Interviewer: The target is a PEP-CTERM protein-sorting domain-containing protein from unclassified Verrucomicrobiota: MGRLNFTNNNGTTLNFEGSNSEKSALEFMYDTAEYKEFAQQGIDVGIGINNKSKLDFISDYEIVVELAGAVEVGDNFMLIDGETATAITVADAFTKGENIKVKLNGNELNTDDWDFVFSNGDLSITMLATIPEPAVYAAVAGALSLALAAAHRRKF

The starting nanobody, numbered sequentially along its chain, is: QVQLQESGGGLVQAGGSLRLSCAASGSIFRLRAFGWYRQAPGKEREFVATISGSGLTAYADSVKGRFTISRDNAKNTVYLQMNSLKPEDTAVYYCAVNFGYFSVRESKYNYWGQGTQVTVSS

The two are predicted to dock like this:
Amino acid sequence: MGRLNFTNNNGTTLNFEGSNSEKSALEFMYDTAEYKEFAQQGIDVGIGINNKSKLDFISDYEIVVELAGAVEVGDNFMLIDGETATAITVADAFTKGENIKVKLNGNELNTDDWDFVFSNGDLSITMLATIPEPAVYAAVAGALSLALAAAHRRKF
Amino acid sequence: QVQLQESGGGLVQAGGSLRLSCAASGSIFRLRAFGWYRQAPGKEREFVATISGSGLTAYADSVKGRFTISRDNAKNTVYLQMNSLKPEDTAVYYCAVNFGYFSVRESKYNYWGQGTQVTVSS
């Protein structure tokens, strides 16, 4: 998980324009515990936009945020961190579940469980629900049960 | 509009303690992130502490271990507990709030209080 900065004094525009058959995708992959550790240390993550550079979201695109771990109400995950309101332009509005999607531990979240914040060149997501880590323990418990059953049969 | 009202500033002896309060109104408090900033005479405003909607905190190196930011969602109030105060902590302290971004950067805060004076005598 890292930081990508666009710090070009001449200005660079990155366009996101796909087609009906293949969307232009921008993906963010955050481990939620690591994100919070970096944030507490003042270490920026995601995309930084400086000077005259900008991201332009035109059509047939999607932003996918993949979170691994647990989330709580009020958790915020910065995606695009601009200096000015012109750092991000979008031809139409951002819309949850259409051109911005959030997945938690591989599963797309219900749009009632999160919101995006788009203001002054910043795009982030904020959690509206507390969701614990997935049932990895159930999968591990199942594997352990199989191992115990196999061991028992071998003794017979 | 979010309105912020700081209180709790004053004069205190070095080594003493003081607690600042920031009462917020006109917003959904529990989803907002809050910060404390300070400005000493002749200096630029500097970051002190921040707290997220979920209670995540960060501190400037100069105050770590001495200052604690906290929030009370039931009272819509953010606090800054300042212990082991030093003369160099003398400043006007500002409460700030944003749309929920957890950030140490001043530019990420949209609404600011009027400030409260803290003076630490030697």
């Amino acid at each position: 998980m890292g930081r990508l900065n666009f710090t070009n004094n001449n200005g660079t525009t990155l366009n996101f324009e796909g087609s009906n058959s293949e969307k232009s995708a921008l993906e963010f992959m955050y481990d939620t515990a690591e994100y919070k550790e970096f944030a507490q240390q003042g270490i920026d993550v995601g995309i930084g936009i400086n000077n005259k550079s900008k991201l332009d979201f035109i059509s047939d695109y999607e932003i996918v945020v993949e979170l691994a771990g647990a989330v709580e109400v009020g958790d915020n995950f910065m995606l695009i961190d601009g200096e000015t309101a012109t750092a991000i332009t979008v031809a139409d509005a951002f819309t949850k579940g259409e051109n911005i999607k959030v997945k938690l531990n591989g599963n797309e979240l219900n749009t009632d469980d999160w919101d995006f914040v788009f203001s002054n060149g910043d795009l982030s997501i904020t959690m509206l629900a507390t969701i614990p880590e997935p049932a990895v323990y159930a999968a591990v418990a199942g594997a352990l049960s199989l191992a115990l059953a196999a061991a028992h049969r071998r003794k017979f | 509009q979010v309105q912020l009202q700081e209180s709790g500033g004053g004069l205190v002896q070095a080594g003493g303690s003081l607690r600042l309060s920031c009462a917020a109104s006109g917003s959904i408090f529990r989803l907002r992130a809050f910060g404390w900033y300070r400005q000493a005479p002749g200096k630029e405003r500097e970051f002190v502490a921040t707290i997220s909607g979920s209670g995540l905190t960060a501190y400037a190196d100069s105050v770590k271990g001495r200052f604690t930011i906290s929030r009370d969602n039931a009272k819509n109030t953010v606090y800054l507990q300042m212990n082991s105060l030093k003369p160099e902590d003398t400043a006007v302290y500002y409460c700030a709030v944003n749309f929920g971004y957890f950030s140490v950067r001043e530019s990420k805060y949209n609404y600011w209080g009027q400030g409260t004076q803290v003076t630490v005598s030697s």

Designer: All structures and binding effects here are computed predictions that only experiments could confirm.

Interviewer: The binder's Y101, in CDR3, rests against the target's M78, V117, D122 and S124. Would you expect Y101F to loosen the hold?

Designer: Yes, the predicted hold loosens greatly. F101 keeps those neighbours, and the binder's G100 even gains a backbone hydrogen bond to the target's N76, so the contacts don't explain the loss. The starting design remains our template.

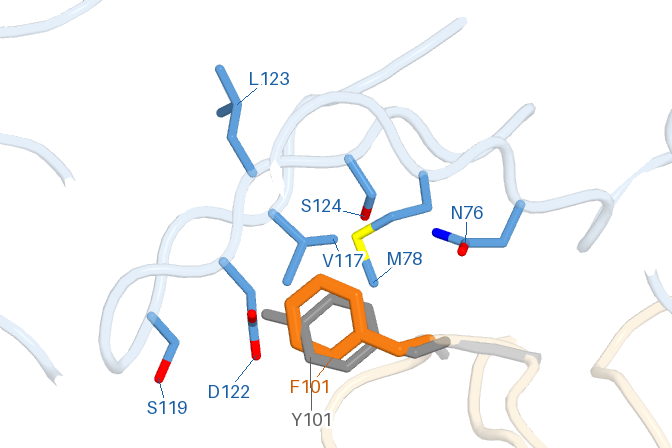
Y101F, with the old side chain gray, the new one orange, and target residues including M78, V117, D122 and S124 blue. Each close-up shows one of several predicted models, with close polar atoms joined by dashes; the description keeps to bonds found in a majority of the models.

Interviewer: Which direction does affinity move with Y101K, which puts a flexible, positive side chain among those neighbours?

Designer: Predicted affinity stays about where it is. K101 touches the target's M78 and forms a salt bridge with D122, which may offset losing V117 and S124. The template keeps tyrosine.

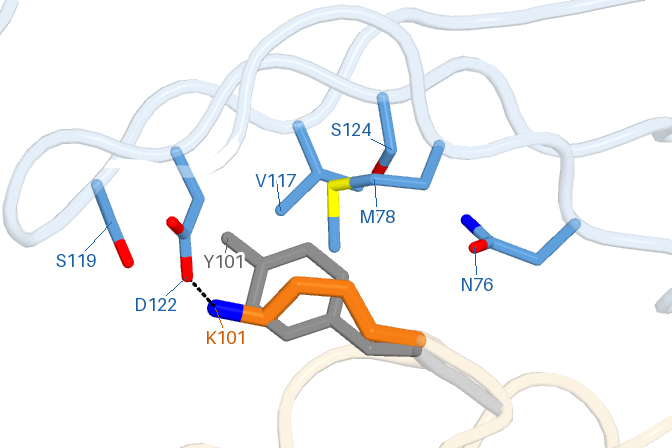
Y101K among the target's M78, V117, D122 and S124.

Interviewer: F99, also in CDR3, lies against the target's V117 and S119. Does F99Y raise, lower or preserve binding?

Designer: It roughly preserves predicted binding. Tyrosine meets the same residues, and its hydroxyl seems to add nothing useful. F99 stays.

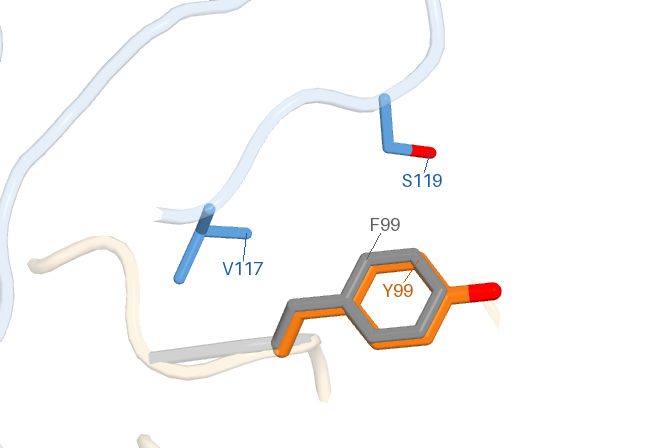
F99Y beside the target's V117 and S119.

Interviewer: In CDR1, L31 touches the target's L128. Would you expect L31Q to weaken the grip?

Designer: Yes, the modelled grip weakens. Glutamine still reaches L128, but a polar amide is probably a poorer partner for that hydrophobic side chain. The template keeps leucine.

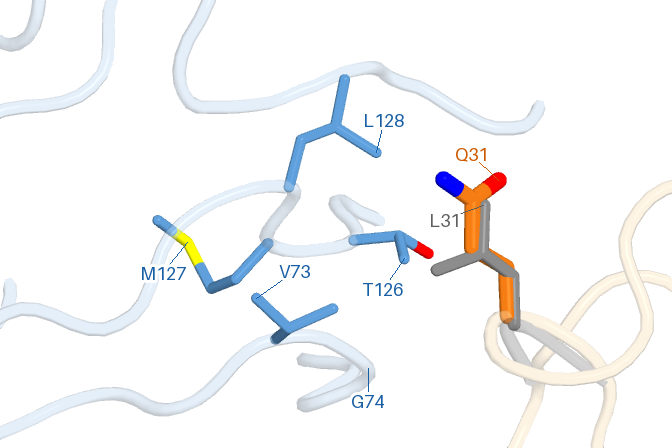
L31Q near the target's V73, T126 and L128.

Interviewer: L56, in CDR2, leans on K36 and Q40 in a target helix. Which way does affinity go with L56G?

Designer: Sharply downward, by prediction, and the variant has no reliable bound arrangement. Glycine removes the side chain that covers the helix and makes the backbone more flexible, and either could be costly. L56 stays.

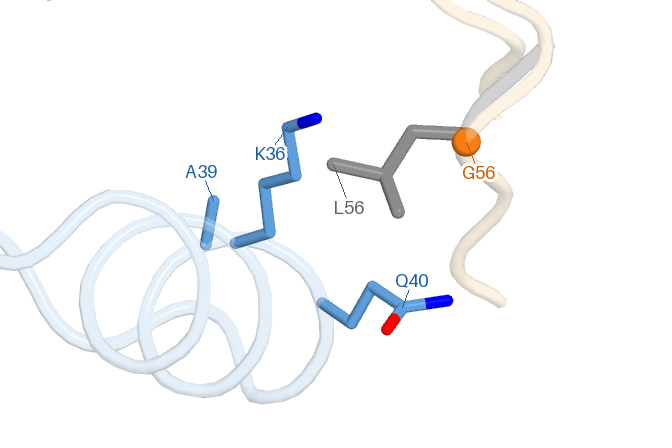
L56G laid onto the template's pose, with the target's K36, A39 and Q40.

Interviewer: F102, in CDR3, meets A39 and Q40 on that helix. Does F102Y strengthen, weaken or preserve binding?

Designer: It weakens predicted binding greatly. Y102 keeps A39 but loses Q40, while the binder's Y101 gains a hydrogen bond to the target's D122 and loses touch with S124. The added hydroxyl may fit poorly and shift the loop. The template keeps F102.

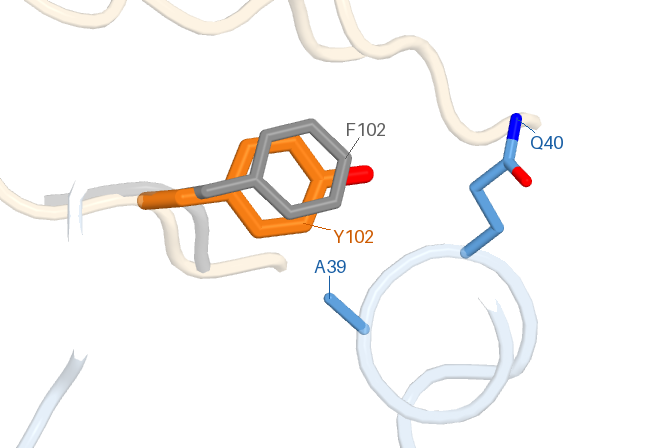
F102Y next to the target's A39 and Q40.

Interviewer: Back to the binder's L31, against the target's L128. Would shortening it with L31A loosen the hold?

Designer: Yes, it is predicted to loosen. Alanine makes no lasting contact with the target. Together with the glutamine variant, this suggests the position needs both reach and hydrophobic character, so leucine remains.

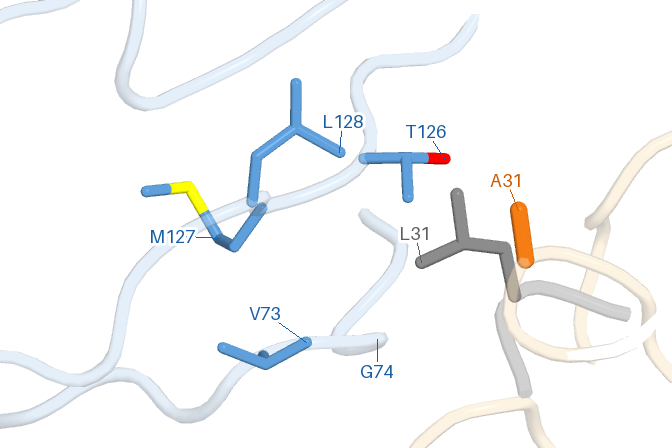
L31A with the target's V73, T126 and L128.

Interviewer: S54, in CDR2, sits against the target's G74 and D75 and hydrogen bonds to D75. Where does affinity move with S54V?

Designer: Far downward in the prediction, with no dependable placement on the target. Valine cannot make the hydroxyl's hydrogen bond, and its branch may crowd the target strand. Serine stays.

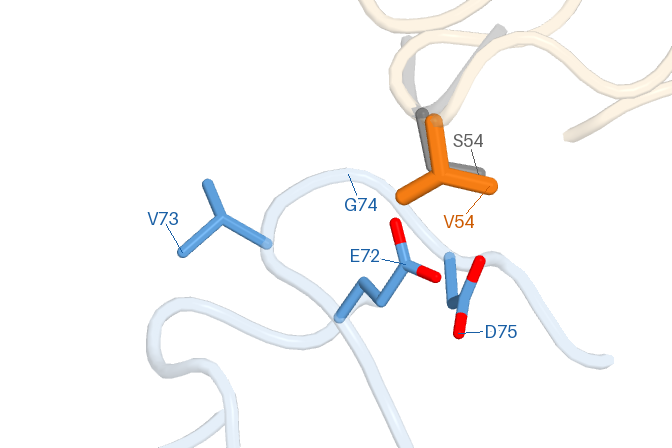
S54V laid onto the template's pose, with the target's E72, V73, G74 and D75.

Interviewer: S54N offers G74 and D75 a polar amide in place of that serine. Does it raise, lower or preserve binding?

Designer: It lowers computed binding greatly, and again the bound arrangement is uncertain. Polarity alone seems insufficient, and serine's small size probably matters too. The template is unchanged.

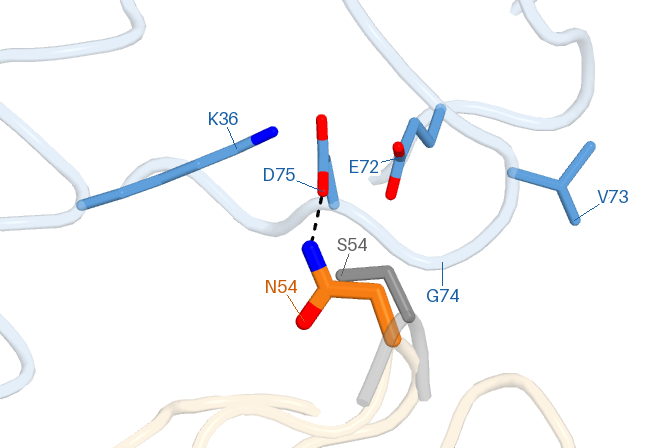
S54N near the target's K36, E72, G74 and D75.

Interviewer: R105, in CDR3, forms a salt bridge with the target's D81 but lies near the target's similarly charged R3. Would you expect R105Y to loosen the hold?

Designer: Yes, the predicted hold is far looser, and no trustworthy complex emerges. The salt bridge is likely worth more than any relief from repulsion. R105 stays.

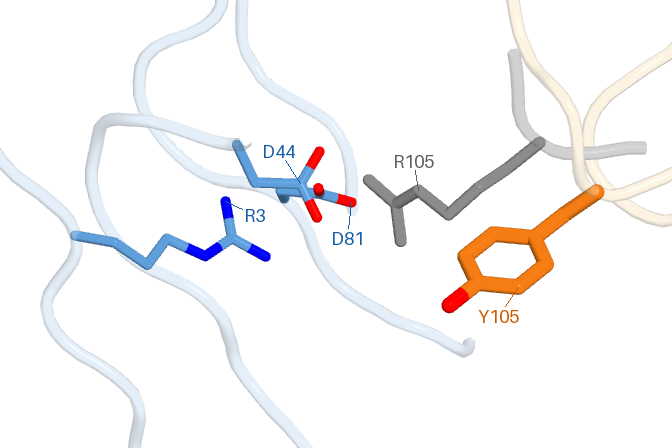
R105Y laid onto the template's pose, with the target's R3, D44 and D81.

Interviewer: A33, in CDR1, has no consistent contact with the target. Which direction does affinity take with A33N?

Designer: Upward, by prediction. N33 hydrogen bonds to the target's N76, as does the backbone of the binder's F102. The binder's Y101 trades contact with V117 for N76 and gains a hydrogen bond to the target's D81. The amide appears to span a gap alanine cannot, and may help seat CDR3. This variant becomes the template.

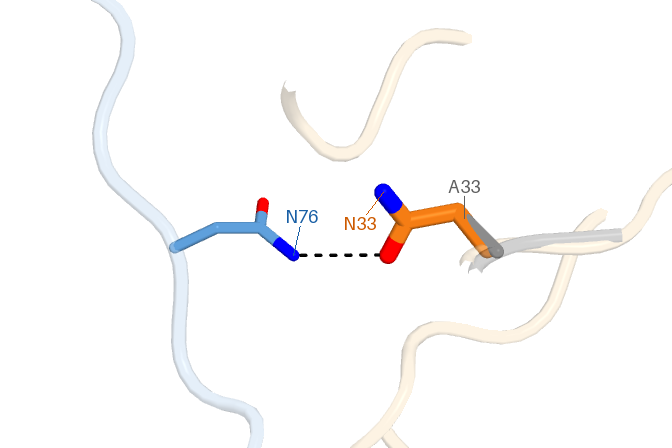
A33N beside the target's N76.

Interviewer: In this template, Y101 touches the target's N76, M78, D122 and S124 and hydrogen bonds to D81. Does Y101Q raise, lower or preserve binding?

Designer: It lowers predicted binding greatly. Q101 keeps M78 and D122 and hydrogen bonds to the target's backbone at I80 and L123, but loses N76, S124 and D81. Those new bonds apparently cannot replace the ring's broad contact, and glutamine lacks lysine's compensating charge. The substitution is dropped.

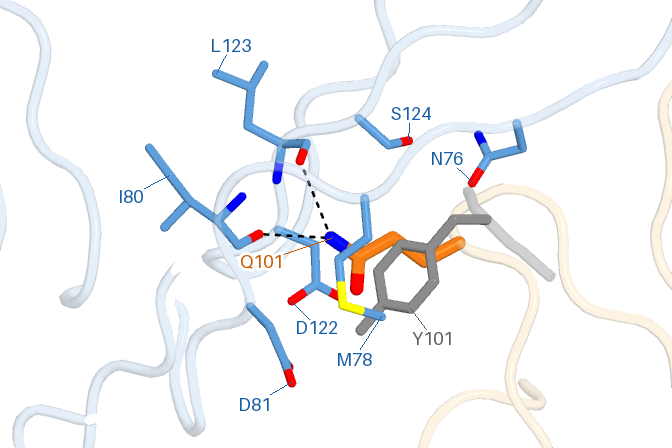
Y101Q among the target's M78, I80, D81, D122 and L123.

Interviewer: V104, in CDR3, touches the target's G42, just past the helix. Would you expect V104R to loosen the hold?

Designer: No, the modelled hold tightens. R104 gives up G42 and hydrogen bonds to the backbone of the target's Q40. Carbonyls at a helix's end are often free to accept hydrogen bonds, which may suit a long, positive donor. V104R joins A33N in the template.

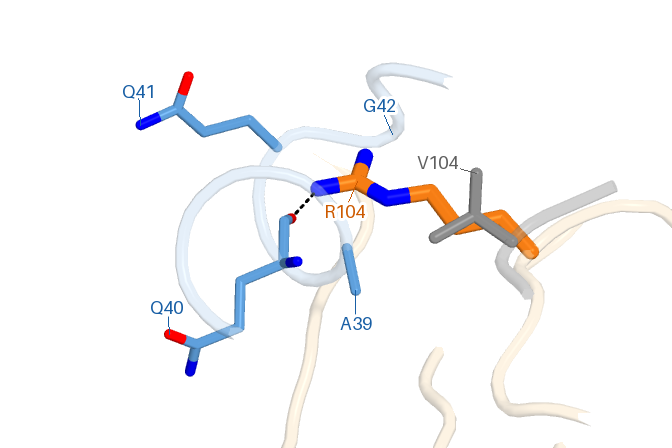
V104R with the target's A39, Q40, Q41 and G42.

Interviewer: The binder's Y101 now lies against the target's M78, D122 and S124, still hydrogen bonding to D81. Which way does affinity move with Y101F here?

Designer: Predicted affinity moves upward, and this variant becomes the template. F101 keeps those neighbours and rests against D81 without the hydrogen bond. The same substitution is strongly unfavorable in the starting design, so A33N, V104R or both may change how the ring sits. The contacts alone don't explain the reversal.

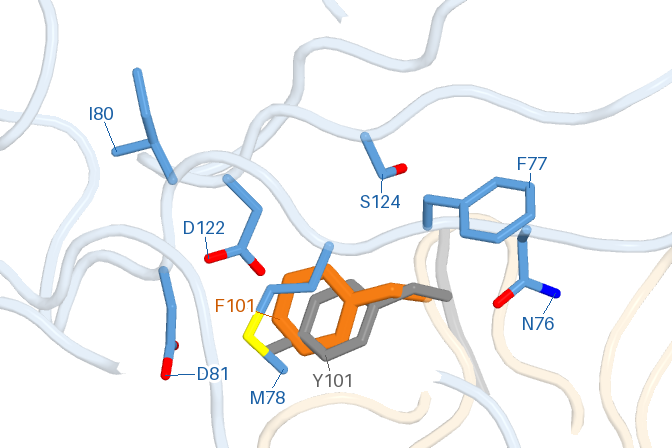
Y101F among the target's M78, D81, D122 and S124.

Interviewer: The binder's S54 keeps its contacts with the target's G74 and D75, and now also shares a backbone-to-backbone hydrogen bond with G74. Does S54H raise, lower or preserve binding?

Designer: It lowers expected binding greatly. Histidine touches both residues, still hydrogen bonds to D75 and reaches the target's E72, but the backbone bond disappears. Its bulk probably holds the two backbones apart. Serine stays.

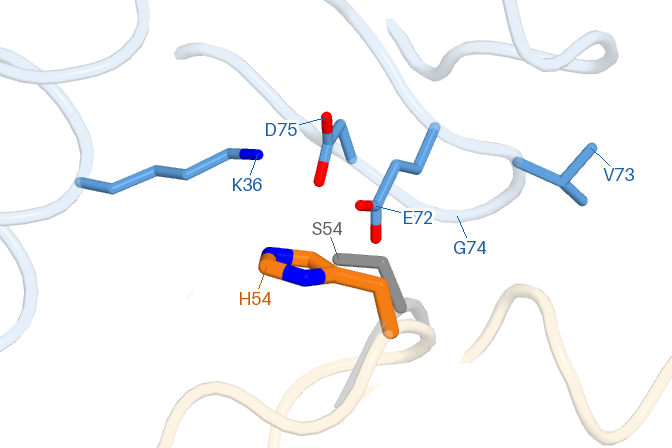
S54H beside the target's E72, G74 and D75.

Interviewer: Which design comes out best overall?

Designer: The one carrying A33N, Y101F and V104R. It is predicted to bind far better than the starting design, with a confidently modelled interface.

Its sequence is: QVQLQESGGGLVQAGGSLRLSCAASGSIFRLRNFGWYRQAPGKEREFVATISGSGLTAYADSVKGRFTISRDNAKNTVYLQMNSLKPEDTAVYYCAVNFGFFSRRESKYNYWGQGTQVTVSS

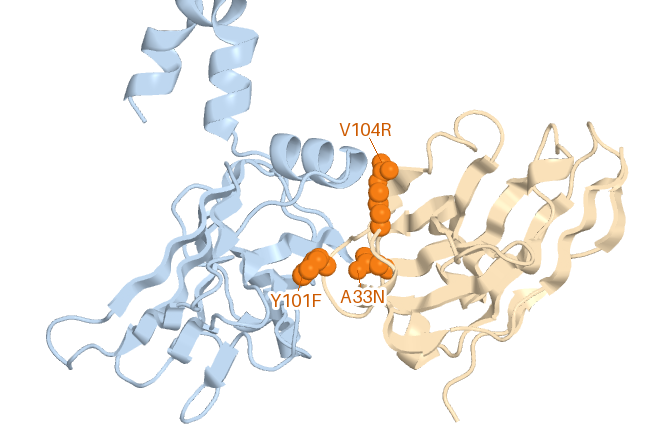
The whole final complex, with the target pale blue, the binder pale orange, and the side chains from A33N, Y101F and V104R as orange spheres.

Interviewer: So what does this target want from a binder?

Designer: Along the target's strand from G74 to N76, the predictions favor compact hydrogen bonding side chains, namely the binder's S54 and N33. Nearby, they prefer leucine at binder position 31, which finally rests on the target's V73.

At the target's helix, they favor hydrophobic cover from the binder's L56 and F102 across K36, A39 and Q40, with R104 reaching the backbone of Q40.

At the acidic patch, they favor positive charge. The binder's R105 ends up paired with the target's D44 and D81, and its K108, never varied, with D81 and D122. Binder position 101 does best with a ring against the target's M78, although lysine is tolerated in the starting design, and the choice between tyrosine and phenylalanine depends on the other substitutions.

The predictions argue against enlarging the binder's S54, stripping L56 to glycine, making L31 short or polar, adding a hydroxyl to F102, placing glutamine at 101, or trading R105's charge for tyrosine.